# Designing a minibinder against a DUF1048 protein

The target is a DUF1048 domain-containing protein from Lactobacillaceae.

Target sequence: MKISWKKMREDKKWYRDYQAKEKELPETYQTAIKALDAYLMQFWGTDEFMNLLDDMLAIFQENASENVPINALVGDDPVAFADELLAQYQQATWMRKQQDKLRNAFKALKS

Starting binder: SRDEEALRRQAQRVLLIAEAARGGMDPRKVVRILERYNRVLGLPPDSPETRRYLEAFARFKADPSPETLEALARVAREIA

Predicted structure:
């Protein structure tokens, strides 16, 4: 009972709504953010990760509205760009979640 | 180093945005874009070069104009 079916449905709805906002971007931005989504989803640990995706979408929306070329934002290494985003949300990543699980298991042994 | 790469990447963003802005982008909008980058992607680690960059950015933010943007771009070019 660790996972609620209601929670899973809510997360899927949130992601569909997020993707609907992406569809309002120009095509080059849509191609870029979809590729970044595919990479970043591998790291999703907690709901705070939604804030990472919202921050990325907001940057994309603002840059697109000013006709900034996508390569000015993302640069020559899209993995480095994605990792900069991940660095700001390390607490929300799957790896941190696993580290916390391990730490918590050892706290139970101390008592 | 990862620290040098982070500042170099930010400098490259400034150069490319400054080039895009020569097409007539309002300098106040450029300030807003770069502030969001700092907030979302994080500031580069502290260093003499990071301090030079942030000083030039502060001057640009205080007086957004094509001239102060070009001054920031000159600092960014030296870093990149």
């Amino acid at each position: 009972m660790k996972i609620s079916w209601k929670k899973m449905r809510e997360d899927k709805k949130w992601y569909r709504d997020y993707q609907a906002k992406e569809k309002e971007l120009p095509e080059t931005y849509q191609t870029a953010i979809k590729a970044l989504d595919a990479y970043l989803m591998q790291f999703w640990g907690t709901d705070e990760f939604m804030n990472l995706l919202d921050d990325m979408l907001a940057i994309f929306q603002e840059n697109a509205s000013e006709n900034v070329p996508i390569n000015a934002l993302v640069g020559d290494d899209p993995v480095a760009f994605a990792d900069e985003l991940l660095a700001q949300y390390q607490q929300a990543t799957w790896m941190r979640k696993q580290q916390d699980k391990l730490r918590n298991a050892f706290k139970a042994l101390k008592s | 180093s990862r620290d040098e790469e982070a500042l170099r990447r930010q400098a490259q963003r400034v150069l490319l945005i400054a080039e895009a802005a020569r097409g007539g982008m309002d300098p106040r909008k450029v300030v807003r874009i770069l502030e969001r980058y700092n907030r979302v992607l994080g500031l580069p680690p502290d260093s003499p070069e990071t301090r030079r960059y942030l000083e030039a950015f502060a001057r640009f933010k205080a007086d957004p104009s094509p001239e102060t943007l070009e001054a920031l771009a000159r600092v960014a070019r030296e870093i990149a």

All structures and binding effects here are computed predictions, not measurements.

## The two binder helices

What happens with leucine in place of binder Arg9, tyrosine in place of Met25 and Arg36, and valine in place of Ile33? The arginines form salt bridges with target Glu84 and Glu62, while Met25 and Ile33 lie against target Glu66. The predicted effect is strongly negative. No reliable pose emerges, perhaps because the salt bridges are removed.

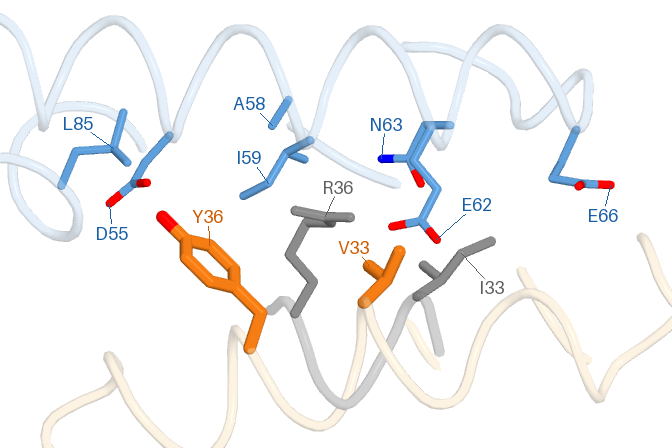
Tyrosine in place of Arg36 and valine in place of Ile33, overlaid on the earlier pose near target Ile59, Glu62 and Glu66, with old side chains gray, new ones orange and target residues blue. Dashes in these pictures mark polar contacts in a single prediction; some don't hold up in repeat predictions, and the text doesn't count them.

What about lysine in place of Ala6 and Ala20, leucine in place of Ile17, and aspartate in place of Glu35? The first three graze target Glu84, Pro69 and Val68, respectively; Glu35 has no stable contact. Predicted binding is stronger, and this becomes the working design. Lys6 rests on target Glu84, while Lys20 meets target Val68 and hydrogen-bonds to the backbone of target Glu66 and Asn67. Longer reach may help, though no substitution is isolated.

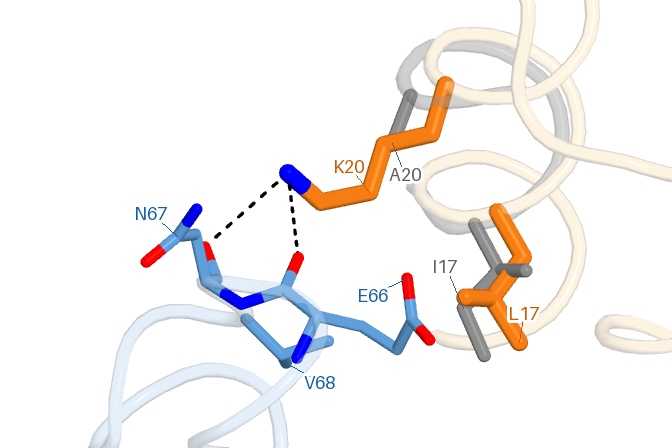
Lysine in place of Ala20 and leucine in place of Ile17 near target Glu66, Asn67 and Val68, with the old binder overlaid on the new pose.

Does leucine in place of Met25, a loop residue resting on target Glu66, matter? The variant scores about level with the working design and is not kept. Leucine only brushes that glutamate, suggesting the contact contributes little.

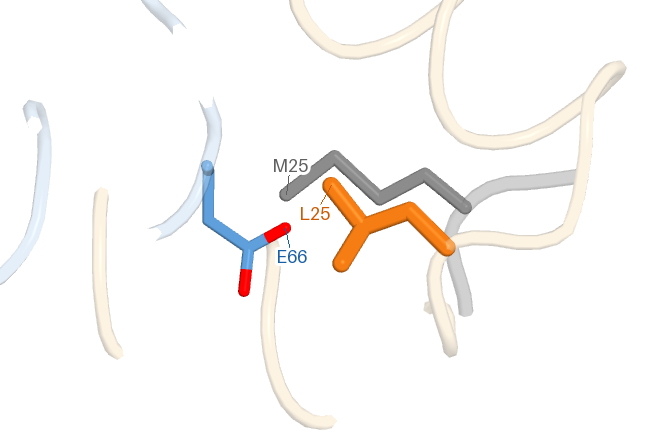
Leucine in place of Met25, beside target Glu66.

How do asparagine in place of Ile33 and lysine in place of Val40 fare? Ile33 contacts target Glu62, and Val40 target Asp55 and Ile59. The modelled interface deteriorates sharply. The pose becomes uncertain, possibly because both sites need nonpolar packing.

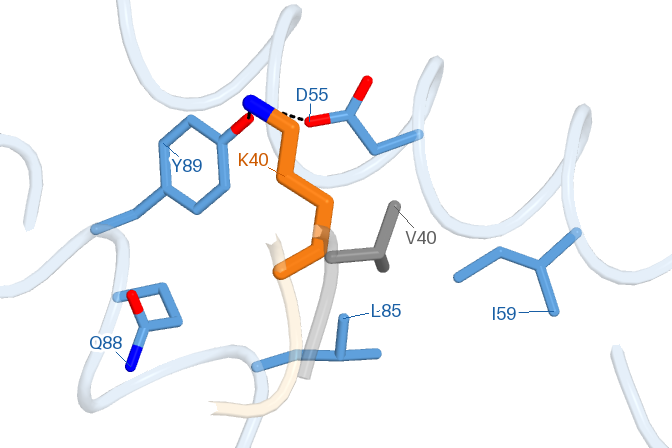
Lysine in place of Val40, near target Asp55, Ile59 and Leu85.

What follows from proline in place of Arg2, isoleucine in place of Met25, and phenylalanine in place of Ile33 and Gly42? Arg2 and Gly42 skim target Asp83 and Gln88; Met25 and Ile33 contact target Glu66 and Glu62. Predicted binding is much weaker. Without a dependable pose, crowding by the rings is only a guess.

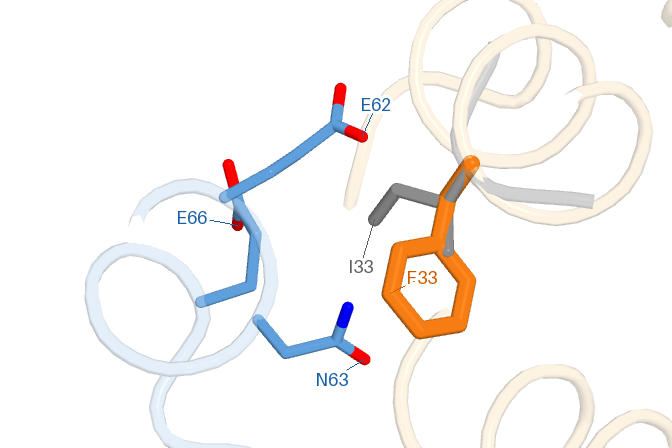
Phenylalanine in place of Ile33, overlaid on the earlier pose near target Glu62, Asn63 and Glu66.

## Around target Leu73 and Glu84

What does phenylalanine in place of Arg13 do, given that the arginine hydrogen-bonds to the backbone of target Leu73? It is predicted to strengthen binding and joins the working design. The ring settles against target Ala72 and Leu73, and binder Lys6 gains a salt bridge to target Glu84. Covering this nonpolar patch probably outweighs the lost hydrogen bond.

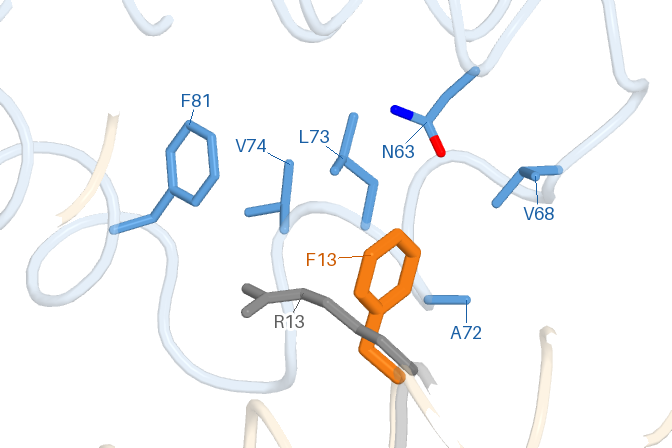
Phenylalanine in place of Arg13, near target Ala72 and Leu73.

How about serine in place of Lys6, which pairs with target Glu84, and alanine in place of Leu17, which grazes target Val68? The variant scores far below the working design. Serine offers the glutamate only a hydrogen bond, and alanine loses touch with the target. Lost charge and lost packing could both contribute.

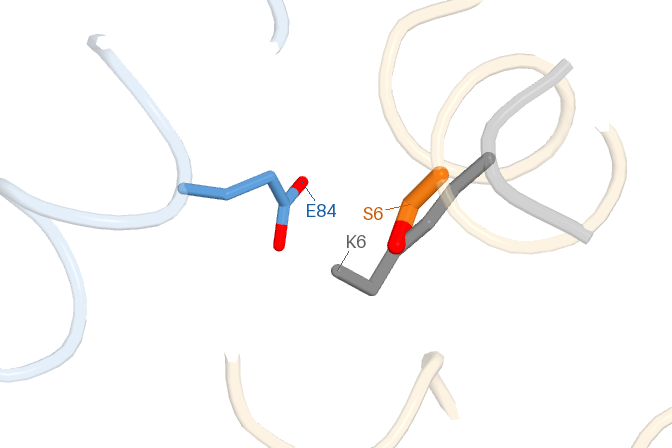
Serine in place of Lys6, beside target Glu84.

Suppose serine in place of Lys6 comes with leucine in place of Phe13 and arginine in place of Lys29 and Ile33? The originals contact target Glu84, Ala72 and Leu73, Glu66, and Glu62 and Glu66, respectively. The predicted effect is heavily negative. Arg33 forms salt bridges with target Glu62 and Glu66, but Ser6 hardly reaches target Glu84 and Leu13 shifts to target Val68. The added charge apparently cannot compensate.

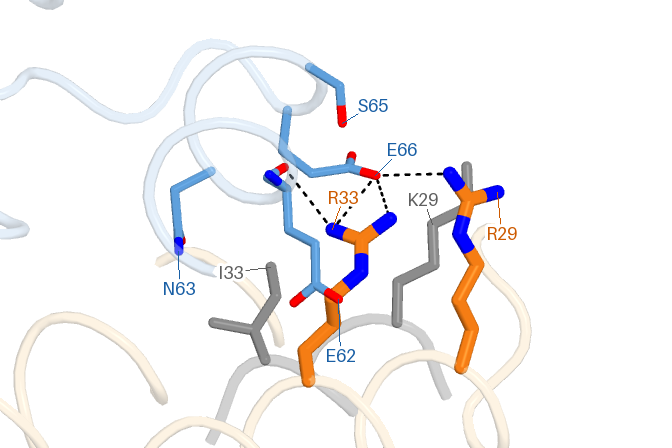
Arginine in place of Ile33 and Lys29, near target Glu62 and Glu66.

## The interface margins

Does alanine in place of Val14 and Val31 matter, when neither steadily touches the target? The modelled interface deteriorates. The alanines make no stable contact either, yet binder salt bridges to target Asp76 and Glu84 disappear. The valines may support the binder's own fold.

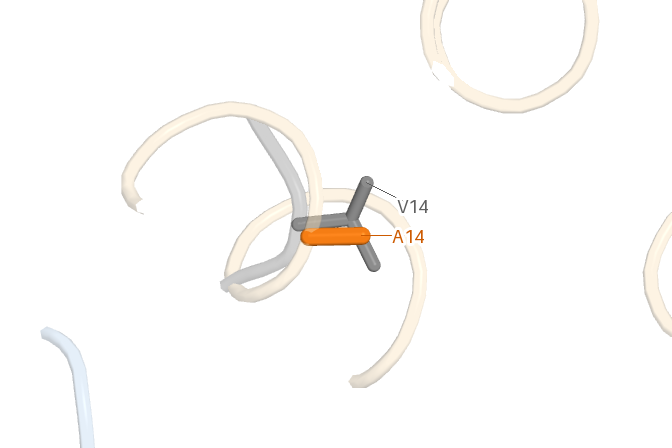
Alanine in place of Val14, with no target residue close enough to show.

What of alanine in place of Leu16, which lies against target Val68 and Ala72, plus leucine in place of Met25, beside target Glu66? The variant scores above the working design and replaces it. Ala16 only grazes target Ala72, Leu25 keeps the glutamate contact, and binder Phe13 and Lys20 gain packing against target Asn63 and Asn67. Since Leu25 alone was neutral in an earlier design, the smaller Ala16 may be letting its neighbours settle.

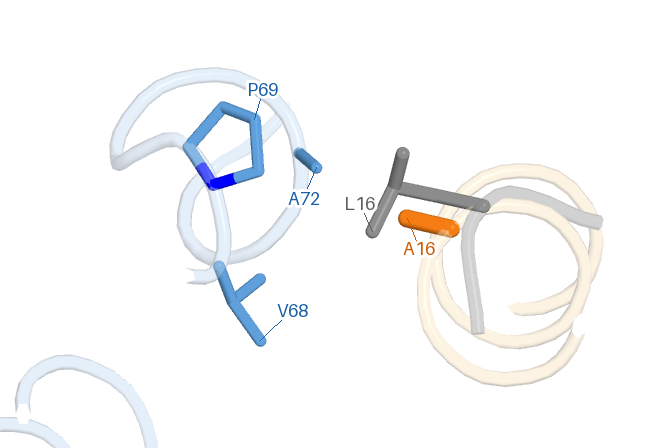
Alanine in place of Leu16, near target Val68, Pro69 and Ala72.

## The acidic rim and nonpolar centre

What is the effect of tyrosine in place of Lys29, the salt-bridge partner of target Glu66? Predicted binding weakens greatly. Tyrosine still lies against the glutamate but cannot pair with its charge, which is the likely cost.

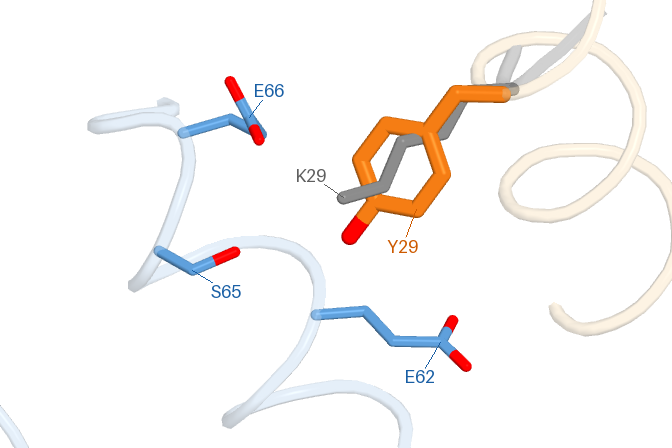
Tyrosine in place of Lys29, near target Glu62, Ser65 and Glu66.

How do serine in place of Arg2 and arginine in place of Phe13 compare? Arg2 now pairs with target Asp83, and Phe13 covers target Asn63 and Leu73. The variant scores far lower. Ser2 loses contact, while Arg13 reaches target Leu73 and Glu84 and binder Lys6 loses its salt bridge. Either substitution could be responsible.

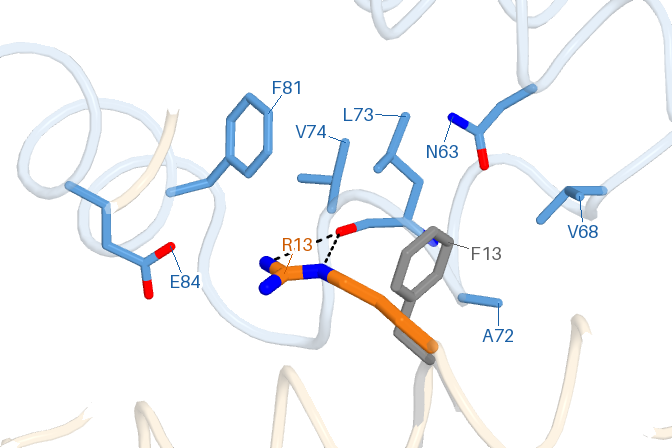
Arginine in place of Phe13, near target Asn63, Leu73 and Glu84.

What happens with leucine in place of Lys6, tryptophan in place of Leu25, lysine in place of Arg36, and phenylalanine in place of Leu41? Lys6 and Arg36 pair with target Glu84 and Glu62, Leu25 meets target Glu66, and Leu41 sits against target Phe81, Glu84 and Leu85. The predicted effect is markedly negative. The rings add contacts with target Val68 and Ile59, but Leu6 and Lys36 form no salt bridges, which may matter more.

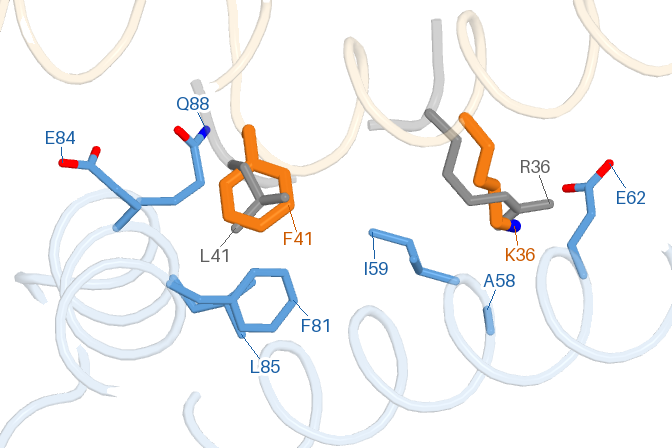
Phenylalanine in place of Leu41 and lysine in place of Arg36, near target Ile59, Glu62, Phe81 and Leu85.

And glutamine in place of Phe13, histidine in place of Lys29, serine in place of Arg39, and asparagine in place of Val40? Phe13 and Val40 cover target Leu73 and Ile59; Lys29 and Arg39 pair with target Glu66 and Asp55. Together they are predicted to weaken binding severely. No trustworthy pose remains, plausibly because both packing and charge are sacrificed.

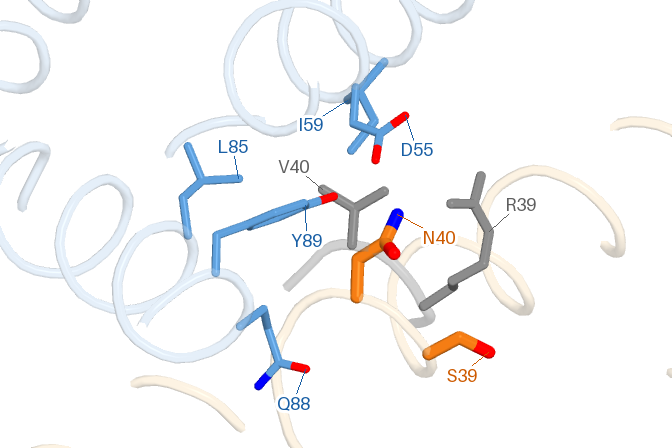
Asparagine in place of Val40 and serine in place of Arg39, overlaid on the earlier pose near target Asp55 and Ile59.

How does glutamate in place of Phe13 fare at target Asn63 and Leu73? The modelled interface deteriorates badly. Glutamate hydrogen-bonds to the asparagine but abandons the leucine, and its charge probably suits this acidic face poorly.

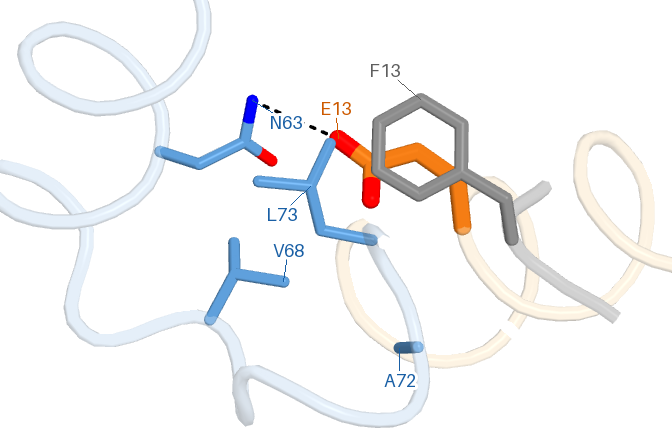
Glutamate in place of Phe13, near target Asn63 and Leu73.

What about tyrosine in place of Phe13, methionine in place of Lys29, leucine in place of Arg36, and isoleucine in place of Leu41? The originals engage target Leu73, Glu66, Glu62 and Phe81, respectively, among others. Predicted binding is far weaker. The binder shifts: Tyr13 merely skims target Ala58 and Ile59, Met29 and Ile41 lose contact, and Leu36 retains only target Ile59. Lost salt bridges may contribute to the movement.

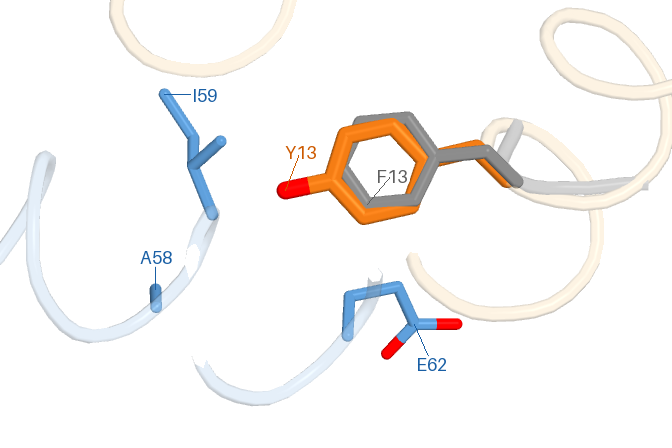
Tyrosine in place of Phe13 near target Ala58, Ile59 and Glu62, with the old binder overlaid on the new pose.

What does tyrosine in place of Arg36 do alone? The arginine rests on target Ile59 and pairs with target Glu62. The variant scores far below the working design. This substitution suffices to leave the pose unresolved, suggesting that arginine's charge and reach anchor the second helix.

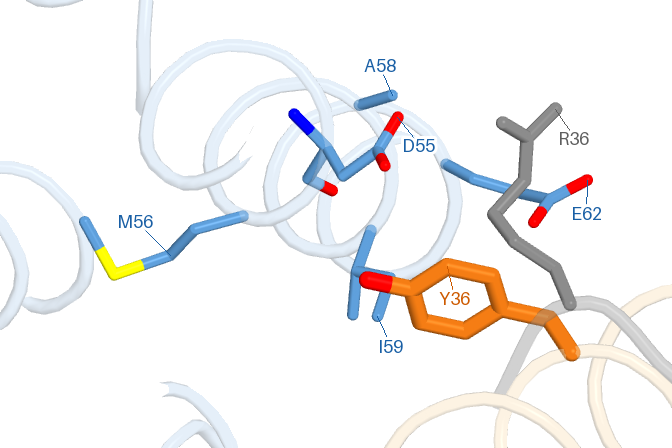
Tyrosine in place of Arg36, overlaid on the earlier pose near target Ile59 and Glu62.

## Along the first helix

What results from phenylalanine in place of Lys6, partner of target Glu84, and arginine in place of Phe13, which covers target Asn63 and Leu73? The predicted effect is strongly negative. Phe6 only packs against the glutamate, while Arg13 pairs with it and bonds to the backbone of target Leu73. Ring and charge apparently cannot trade places.

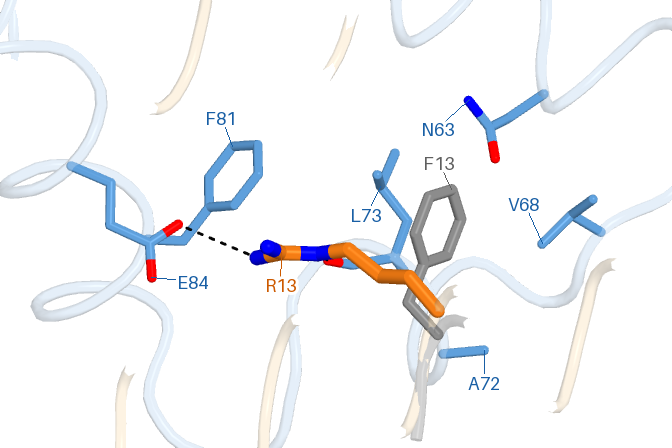
Arginine in place of Phe13, near target Leu73, Phe81 and Glu84.

Does isoleucine in place of Leu17, which brushes target Asn63 and Val68, change anything? Predicted binding is weaker. Isoleucine sits more firmly on the valine, but binder Lys20 loses packing against target Asn67. The contacts do not clearly explain the decline.

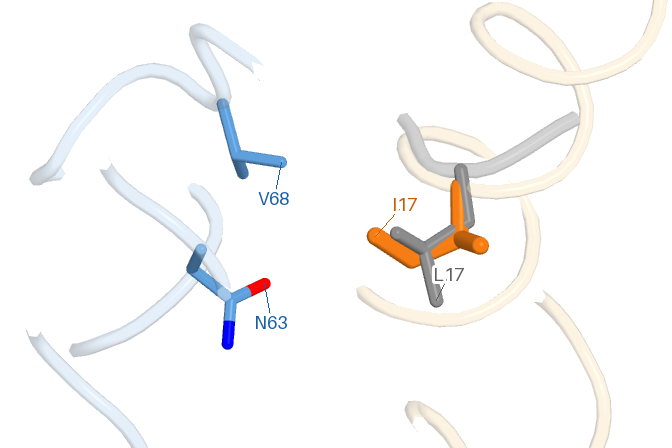
Isoleucine in place of Leu17, near target Asn63 and Val68.

## What the target wants

The best design carries Lys6, Phe13, Ala16, Leu17, Lys20, Leu25 and Asp35. It has a confidently modelled interface and scores far above the starting binder.

Final binder: SRDEEKLRRQAQFVLALAEKARGGLDPRKVVRILDRYNRVLGLPPDSPETRRYLEAFARFKADPSPETLEALARVAREIA

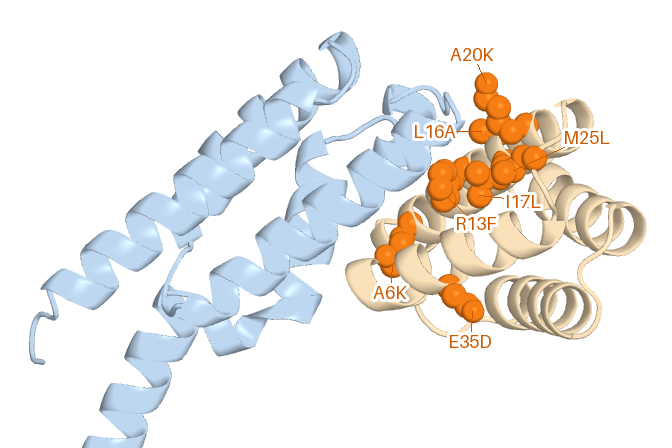
The final complex, with the target pale blue, the binder pale orange and side chains that differ from the start as orange spheres.

The predictions favor nonpolar packing surrounded by positive charge. The clearest preferences are binder Phe13 on target Asn63 and Leu73, Lys29 paired with target Glu66, and Arg36 paired with target Glu62.

Less directly, they favor lysine at binder position 6 for target Glu84, lysine at 20 for the target's Asn67 loop, and a small residue at 16. Binder Ile33, Val40 and Leu41 supply aliphatic packing, and Arg2, Arg9 and Arg39 add salt bridges, though none was tested alone. Leucine beats isoleucine at binder position 17, while 25 accepts methionine or leucine.

The predictions argue against charge at binder position 13, tyrosine at 29 or 36, trimming Val14 and Val31 together, and giving up salt bridges for extra bulk.